A binder for this site on bacterial elongation factor P had to cover a surface where glutamate, aspartate and lysine side chains lay among aromatic and aliphatic ones, spread over strands and loops. Burying nonpolar groups is generally favorable, but taking water away from neighboring charges is costly unless they receive new partners. All structures and outcomes described here came from model predictions, not from experiments.

The target sequence was: MISVTELRAGIVFEEKGQIYQVLSYEHIKMGRGSANIKVKVKNLLSGATINKSFISGARVNNIDLIKKDLQFLYKDPSARASTELSRMSSGQGLAYFMDPGNFEQVSISLSKLSGHEFLKEGDNFSLSFYNNEPLSLNLPSKIKFKVLETGPSVRGNTATNVFKDAILENGIKTKVPLFIKTGDSISIDTKTGAYTEKA

The starting antibody Fv was: VH: QITLKESGPTLVKPTQTLTLTCTVSGFSLTYYYVHWIRQPPGKALEWLGVILKKGTKLYNAAFMSRLTITKDNSKNQVVLTMNNMDPVDTATYYCARSISDYTPLSYWGQGTLVTVSS VL: DIQMTQSPSSLSASVGDRVTITCKASQDIYNYLAWYQQKPGKAPKLLIYDASSRYTGVPDRFSGSGYGTDFTFTISSLQPEDIATYFCQQSFSIPFTFGQGTKLEIK

Modelled complex:
Amino acid sequence: MISVTELRAGIVFEEKGQIYQVLSYEHIKMGRGSANIKVKVKNLLSGATINKSFISGARVNNIDLIKKDLQFLYKDPSARASTELSRMSSGQGLAYFMDPGNFEQVSISLSKLSGHEFLKEGDNFSLSFYNNEPLSLNLPSKIKFKVLETGPSVRGNTATNVFKDAILENGIKTKVPLFIKTGDSISIDTKTGAYTEKA
Amino acid sequence: QITLKESGPTLVKPTQTLTLTCTVSGFSLTYYYVHWIRQPPGKALEWLGVILKKGTKLYNAAFMSRLTITKDNSKNQVVLTMNNMDPVDTATYYCARSISDYTPLSYWGQGTLVTVSS
Amino acid sequence: DIQMTQSPSSLSASVGDRVTITCKASQDIYNYLAWYQQKPGKAPKLLIYDASSRYTGVPDRFSGSGYGTDFTFTISSLQPEDIATYFCQQSFSIPFTFGQGTKLEIK
Repeated sequence: MISVTELRAGIVFEEKGQIYQVLSYEHIKMGRGSANIKVKVKNLLSGATINKSFISGARVNNIDLIKKDLQFLYKDPSARASTELSRMSSGQGLAYFMDPGNFEQVSISLSKLSGHEFLKEGDNFSLSFYNNEPLSLNLPSKIKFKVLETGPSVRGNTATNVFKDAILENGIKTKVPLFIKTGDSISIDTKTGAYTEKA
Repeated sequence: QITLKESGPTLVKPTQTLTLTCTVSGFSLTYYYVHWIRQPPGKALEWLGVILKKGTKLYNAAFMSRLTITKDNSKNQVVLTMNNMDPVDTATYYCARSISDYTPLSYWGQGTLVTVSS
Repeated sequence: DIQMTQSPSSLSASVGDRVTITCKASQDIYNYLAWYQQKPGKAPKLLIYDASSRYTGVPDRFSGSGYGTDFTFTISSLQPEDIATYFCQQSFSIPFTFGQGTKLEIK
């Protein structure tokens, strides 16, 4: 537990089952002796950025995250039929990872891994943990992928579509410029899933 | 051009082991998943299993006790082995390719009919 | 196992007709659904993936829609070469299951 007056960028705290990382803070002195602490926070479970306010006497449960680099092995759809789901997003299955330090395999629910569509088999990815529970997938802003399937460019009498469909090595389906060929490497924006450049 | 071709025996006696080979061309088994699917005469397709890029196998539980899928990346071959064949296993057997998301099954072999009878 | 129920089991239509086939999943499969065309003695051919995405080279007359448990496949203007059996397939959970098929014939 720490005082809200101690919040600074990078501090992580738990509140009512949610986990927030402080992005910025502001101490606002109100008249008549009251004071507020305003923080901009990222909810690490939902990915949302929100503003929170606290009275200067409030306290929060600060927590420490552990970052681990794990090798992504594959997604396992057998868990998608699990009854653990009651209409929650956890119906997307499990991801298997391997810890390169001890070679133990771990399964992690894809519902806990926002951005899991950008996982590439065999590569290491950074994950954040709290009490040995996976909390978030830490992706770089761009990731390179090989194009496995794309169609030829077909020019009609209209100029309405300068992009074509492509399927990438990790299963992502995206739009690419007509000059991209099967076998090319391309960079993908991990926020949008969109093509950014030929690598 | 991408191709898959199933080969092996077309007639098998009950209790014998079936071995089918899927030979692929135009793509690398290190980048794609290969599935085995069968179709009994006049019936729906049945998914049997898949072998992943690094050799992990996932099987239909109904066949798991007698089904093995292996591959040799250097030979471009994926092998189906099914023990203890029964006349109800008479079907056309297909191999098909997918990417890491198990879909779409965009390329299929022509299929091979396997008849199980005495 | 997720059961896939197709309707109708067969249908006859004239060239130029709009044809609609439905597929119901026994549980929520989100958009993990594909549609295949199979002609007699041939392997299935992929038409639609992710419920609504047309595969490369597939004519515009073929379309799919749906999300969750109820899915629809449509041929907007039937052509003579479209005589085939059509299957849906879920790819949400193993075993990946197929519908029983809809046999399409020309009147």

Residues were numbered sequentially along each chain, not by an antibody scheme. Binder residues carry a VH or VL prefix, and residues without one belong to the target.

In the starting complex, VH R97 formed a salt bridge with E149, while VH D101 and VL D50 paired with K173. VH Y33 hydrogen-bonded to E121, VH L52 and VH T56 lay against Y74, and VH Y102 and VL F96 met P77. This design served as the initial running best, and each candidate was built from and compared with the running best of the moment.

The first candidate combined VH K53Y in CDR-H2 with VH S100H in CDR-H3, and the pair was predicted to be severely damaging. VH K53 had rested against E121 and hydrogen-bonded to the E169 backbone, while VH S100 had bonded to E121 and touched N170. The candidate could not be placed reliably on the target, so its contacts were unknown. Rings may have fitted this acidic patch less well than a flexible amine and a small hydroxyl, though neither replacement could be blamed alone.

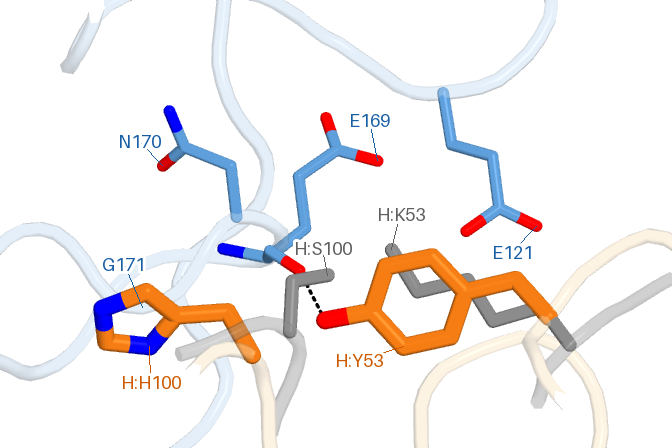
VH S100H and VH K53Y are shown near target E121, E169, N170 and G171, with old side chains gray, new ones orange and target residues blue. Here and below, any dashes link polar atoms that lie close in one sampled model; the discussion ignores those that don't recur across predictions.

VH K54L in CDR-H2, made together with VL S52T in CDR-L2, was predicted to strengthen binding. The lysine had held no steady contact, whereas the leucine grazed F72, L73, E121 and G122. VL position 52 did not engage the target in either form, and VH S106 lost its hydrogen bond to E149. Leucine plausibly suited this partly nonpolar edge better than a charge, but such light contacts gave only a partial explanation. Both replacements entered the running best.

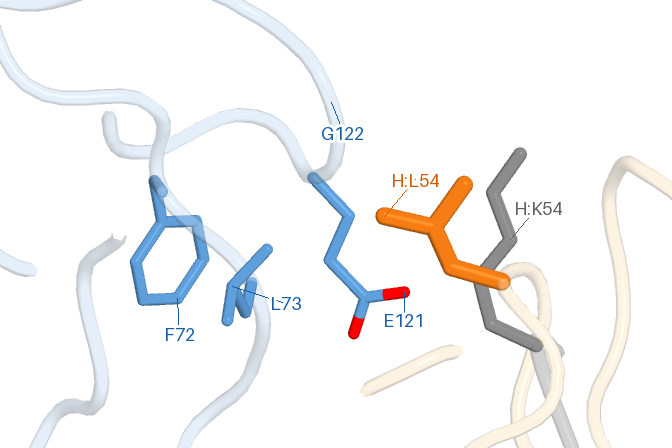
VH K54L is shown with target F72, L73, E121 and G122.

Within CDR-H2, VH L52W and VH T56V were together predicted to weaken binding greatly. Both original side chains had packed against Y74, and no dependable binding arrangement emerged once they were replaced. Valine is close to threonine in size, so crowding by the much larger tryptophan seemed the likelier cause, although the pairing left that unproven. The running best was retained.

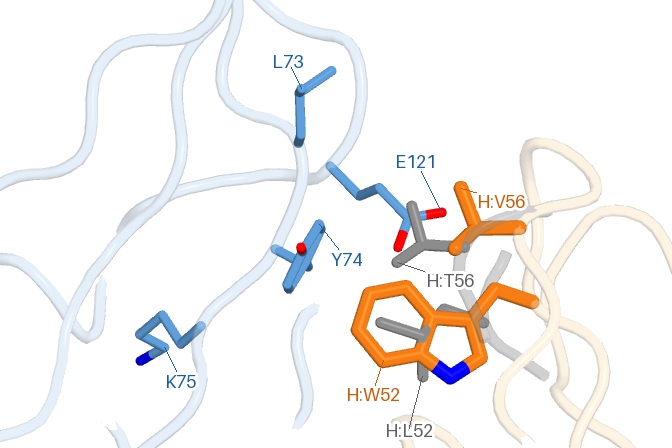
VH L52W and VH T56V are shown beside target L73, Y74, K75 and E121.

The next candidate carried the reversion VH L54K along with VH T56I, and it was predicted to be damaging. The restored lysine only brushed G122, giving up the leucine's light contacts with F72, L73 and E121. VH I56 lay against Y74 as the threonine had, while VL S93 lost a contact with A79. The result fitted a preference for leucine at VH position 54 but said little about the isoleucine itself. The candidate was set aside.

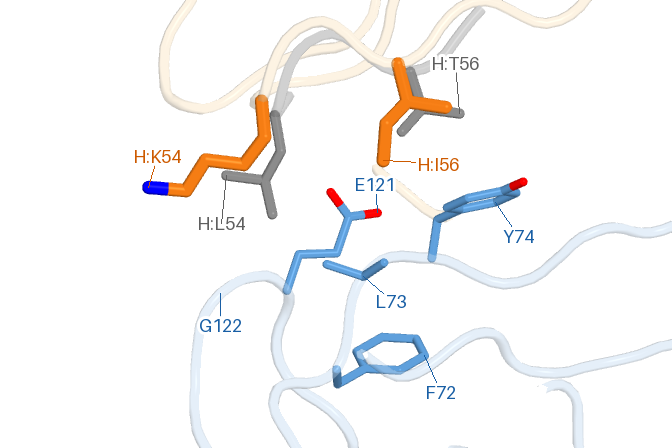
VH L54K and VH T56I appear with target F72, L73, Y74, E121 and G122.

For VH S100K with VL F96L in CDR-L3, the prediction was weaker binding. In the running best, VH S100 had hydrogen-bonded to the E169 backbone; the lysine lay along N170 and G171 without that bond or any salt bridge. VL L96 failed to keep the phenylalanine's contact with P77. Hydrogen bonds elsewhere were reshuffled, with VH Y32 taking over from VL Y55 at E149. Either local loss could have mattered, and neither replacement was kept.

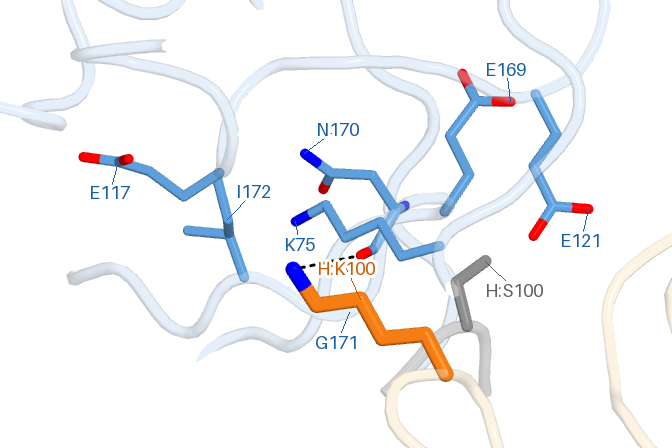
VH S100K is drawn among target K75, E117, E121, E169, N170, G171 and I172.

Pairing VL Y30S in CDR-L1 with VL F96I was predicted to be highly damaging. The tyrosine had only skimmed M88 and S89, and the phenylalanine had rested on P77. The new complex was too uncertain for contacts to be assigned. Aromatic rings stack well against proline, and both aliphatic replacements of VL F96 had now appeared in poorer candidates, suggesting that its ring was useful, though neither was tested alone. The running best stood.

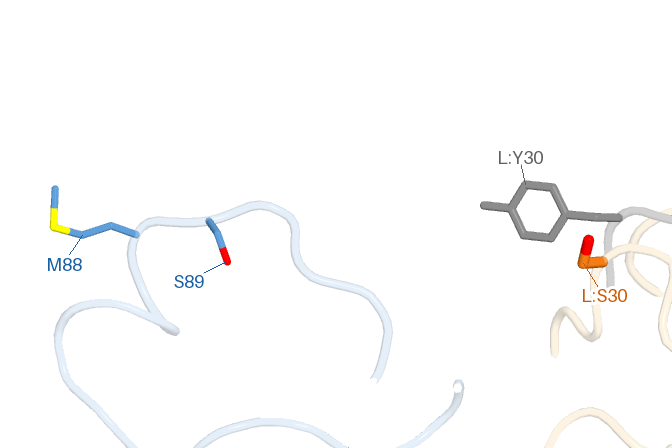
VL Y30S is shown near target M88 and S89.

A candidate bearing VL Y30F and, in CDR-L3, VL I94W was predicted to weaken binding. VL F30 made no steady contact, and the tryptophan lay on D76 where the isoleucine had lain on P77. The binder shifted: CDR-H2 gained contacts with E121, but VH Y33 lost its packing there, and VH Y32 and VH Y102 lost hydrogen bonds to the backbones of L148 and K75, respectively. The bulky indole may have driven this movement. Neither replacement was carried forward.

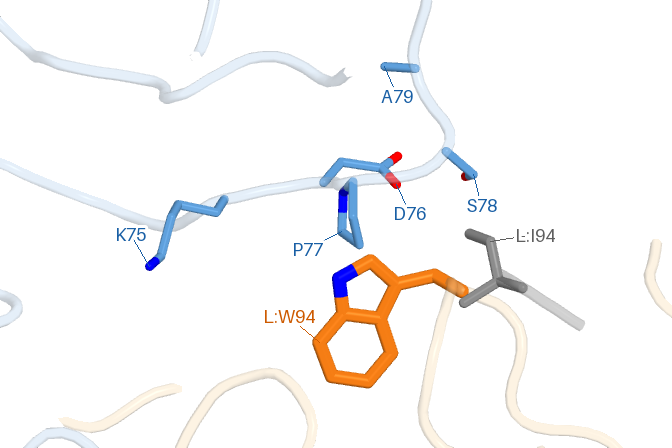
VL I94W appears alongside target K75, D76, P77, S78 and A79.

VH L58T in CDR-H2 and VL Y32H in CDR-L1 were predicted to be tolerated, leaving binding about the same. The threonine gave up the leucine's contact with P77, and VL position 32 had no steady partner before or after. The bond from VH Y32 to the L148 backbone and the contact of VL S93 with A79 also disappeared. These interactions therefore seemed dispensable in this setting, but the running best was left unchanged.

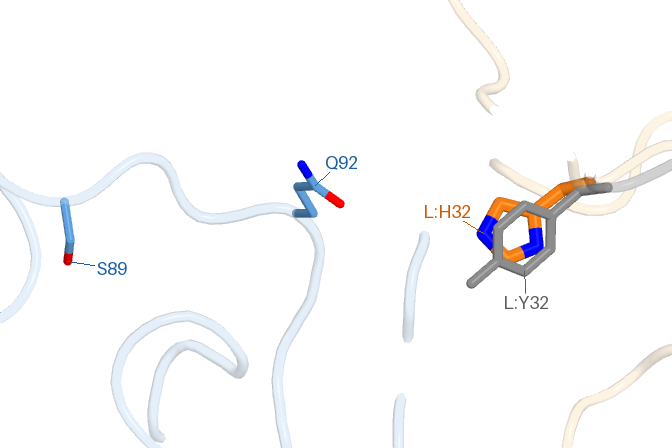
VL Y32H is shown with target S89 and Q92.

With VH L54D and, in CDR-H3, VH R97L, binding was predicted to weaken sharply. The arginine had supplied the salt bridge to E149, which leucine could not form, and the aspartate put a negative charge at a position that had bordered E121, F72 and L73. No trustworthy placement was obtained. Loss of the ion pair and repulsion from E121 were both reasonable explanations, and they could not be separated. The candidate was dropped.

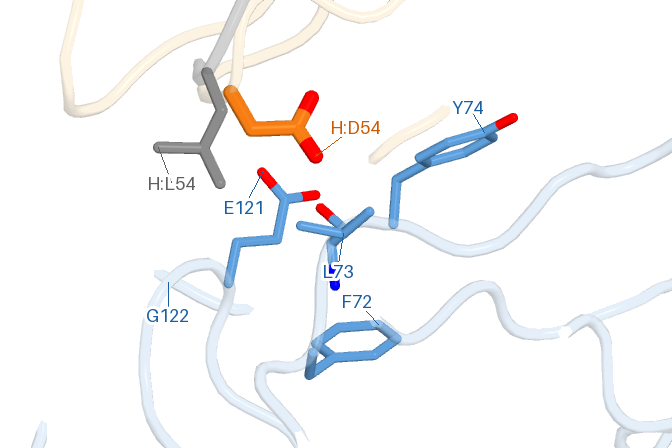
VH L54D is shown with target F72, L73, Y74, E121 and G122, with the candidate laid onto the earlier design's pose.

Another candidate joined VH T56I to VH D101R in CDR-H3 and was predicted to be advantageous. Although VH D101 had paired with K173 at the start, it had no steady partner in the running best. The arginine packed against D76 and formed a salt bridge with it, while VH I56 reached L73 as well as Y74. VH L54 settled against G122, and VH I99 gained L148 and E149. In exchange, VH Y32 and VH Y102 lost their bonds to the target backbone, and VH K53 left E121. Because VH T56I had also appeared in a poorer candidate, the new ion pair was an appealing explanation, but that earlier candidate had lacked VH L54, so the isoleucine may have helped too. Both replacements joined the running best.

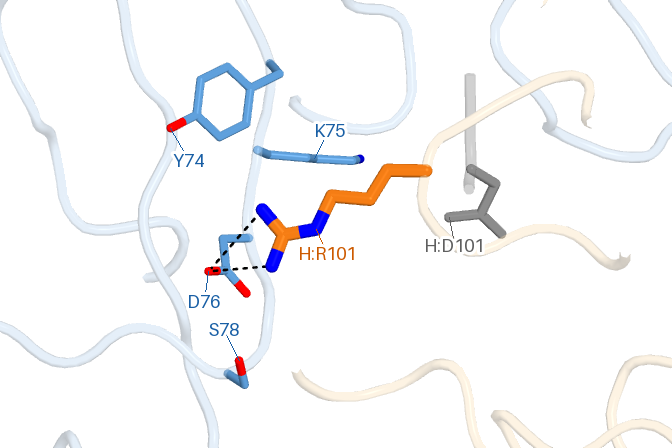
VH D101R is shown with target Y74, K75, D76 and S78, with the old binder laid onto the new pose.

The combination of VH V34I in CDR-H1 and VH Y102T in CDR-H3 was predicted to strengthen binding. Threonine preserved the tyrosine's contact with P77, and neighboring VH T103 gained one with G171. VH position 34 had no steady target contact as either residue. A smaller side chain may have let CDR-H3 settle, or the isoleucine may have adjusted packing within the domain; the contacts did not decide between these. This candidate became the running best.

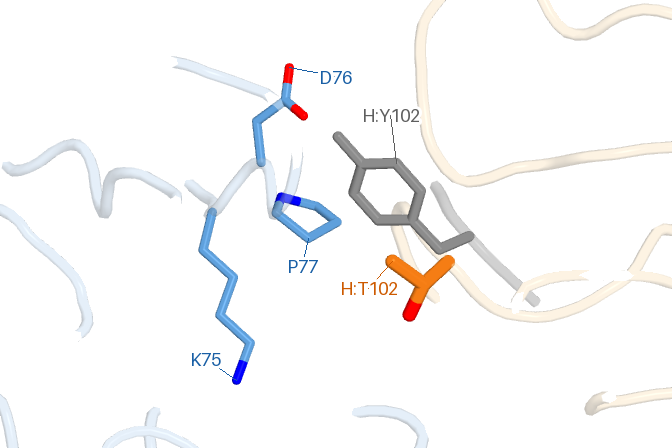
VH Y102T is drawn beside target K75, D76 and P77.

VH Y31H in CDR-H1, accompanied by the framework replacement VL Y49F, was predicted to be roughly neutral. The histidine lost the tyrosine's packing against K146 and L148. VL F49 kept the contact with K173 and added I167, and VH K53 returned to E121. Gains may have offset losses, or both may have been minor. The running best stayed as it was.

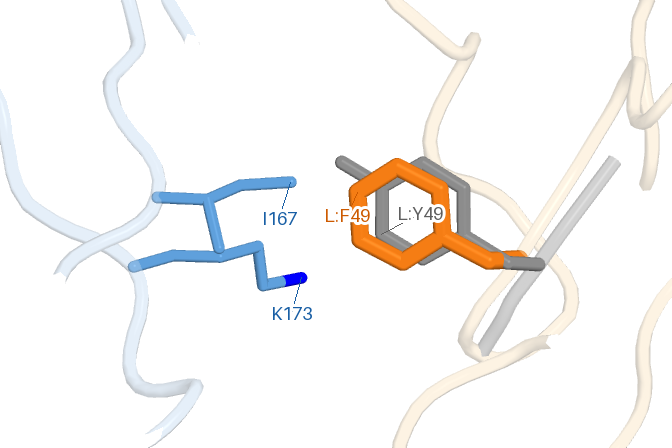
VL Y49F is shown with target I167 and K173.

Next came VL Y30V with VL Y55T in CDR-L2, a pair predicted to be tolerated with little net change. By this stage VL Y30 lay against S90 and G91, hydrogen-bonding to both backbones and to the S90 side chain, while VL Y55 touched and bonded to E149. Neither smaller residue kept a steady contact. These polar interactions may have been worth little more than the bonds to water that would replace them. The replacements were not adopted.

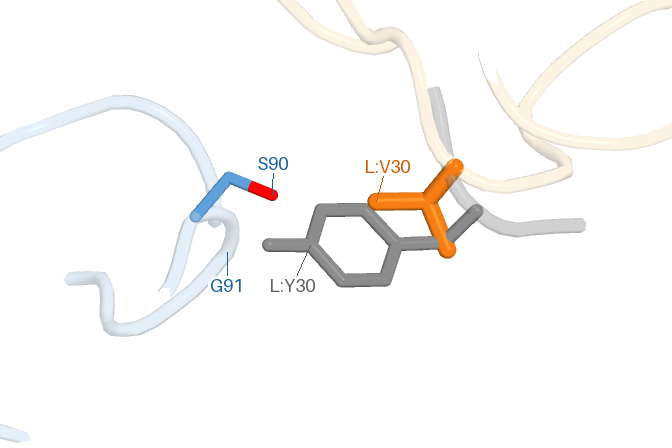
VL Y30V appears near target S90 and G91.

When VH Y33N in CDR-H1 was combined with VL Y30A, the result was predicted to be damaging. VH Y33 had both packed against E121 and hydrogen-bonded to it, whereas the shorter asparagine scarcely reached it. The alanine lost S90 and G91, and VH R101 lost its contact with P77, although VH K53 regained E121. Since the preceding candidate had shed the same VL Y30 contacts without apparent cost, VH Y33N was the likelier cause, with an effect of alanine itself still possible. The running best was kept.

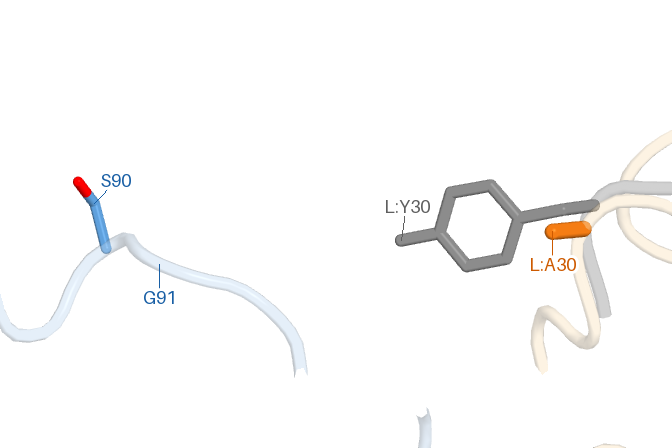
VL Y30A is drawn with target S90 and G91.

VH R101Y, together with VL S93L in CDR-L3, was predicted to weaken binding. The tyrosine still lay against D76 and P77 but could not reproduce the salt bridge, and VH T103 lost G171. VL L93 made fuller contact with S78 than the serine had. The outcome suggested that charge mattered at VH position 101 beyond simple packing, though a cost from the leucine was not excluded. Neither replacement was retained.

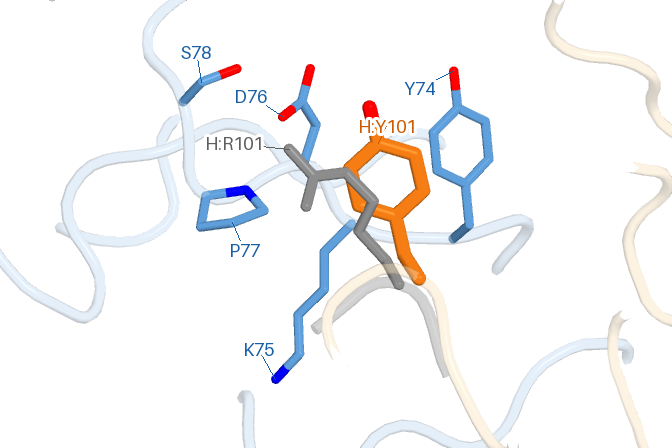
VH R101Y is shown among target Y74, K75, D76, P77 and S78.

The best design overall was the candidate that introduced VH V34I and VH Y102T, having inherited VH K54L, VH T56I, VH D101R and VL S52T. It was predicted to bind far better than the starting Fv, and its interface was modelled with confidence.

Its sequence was: VH: QITLKESGPTLVKPTQTLTLTCTVSGFSLTYYYIHWIRQPPGKALEWLGVILKLGIKLYNAAFMSRLTITKDNSKNQVVLTMNNMDPVDTATYYCARSISRTTPLSYWGQGTLVTVSS VL: DIQMTQSPSSLSASVGDRVTITCKASQDIYNYLAWYQQKPGKAPKLLIYDATSRYTGVPDRFSGSGYGTDFTFTISSLQPEDIATYFCQQSFSIPFTFGQGTKLEIK

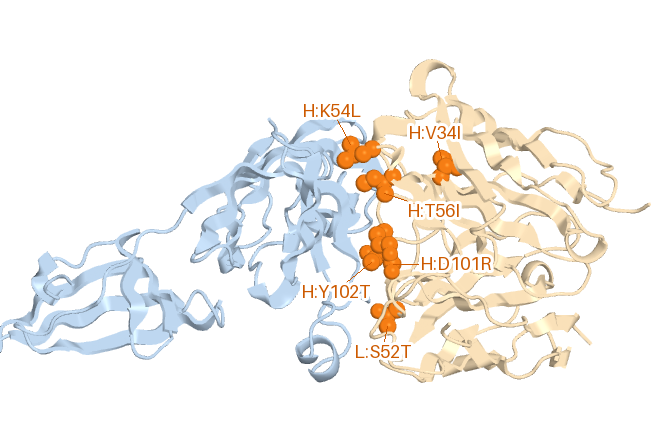
The whole final complex is shown with the target pale blue, the binder pale orange and the side chains that differ from the start as orange spheres.

Because replacements came in pairs, the preferences at single positions remained inferences. The predictions favored matched charges, with VH R97 facing E149 and VH R101 facing D76; VL D50 also paired with K173 but was never varied. They favored medium-sized aliphatic side chains at VH positions 52, 54 and 56 over L73, Y74 and G122, a tyrosine at VH position 33 to reach E121, and retention of VH K53, VH S100 and VL F96, even though the last two had no steady contact in the final complex. Threonine sufficed against P77 at VH position 102, while VH positions 31 and 58 and VL positions 32, 49 and 55 showed room for change, as did VL position 30 with valine. The predictions disfavored candidates that put tryptophan at VH position 52 or VL position 94, placed either charge at VH position 54, or removed an arginine from its acidic partner.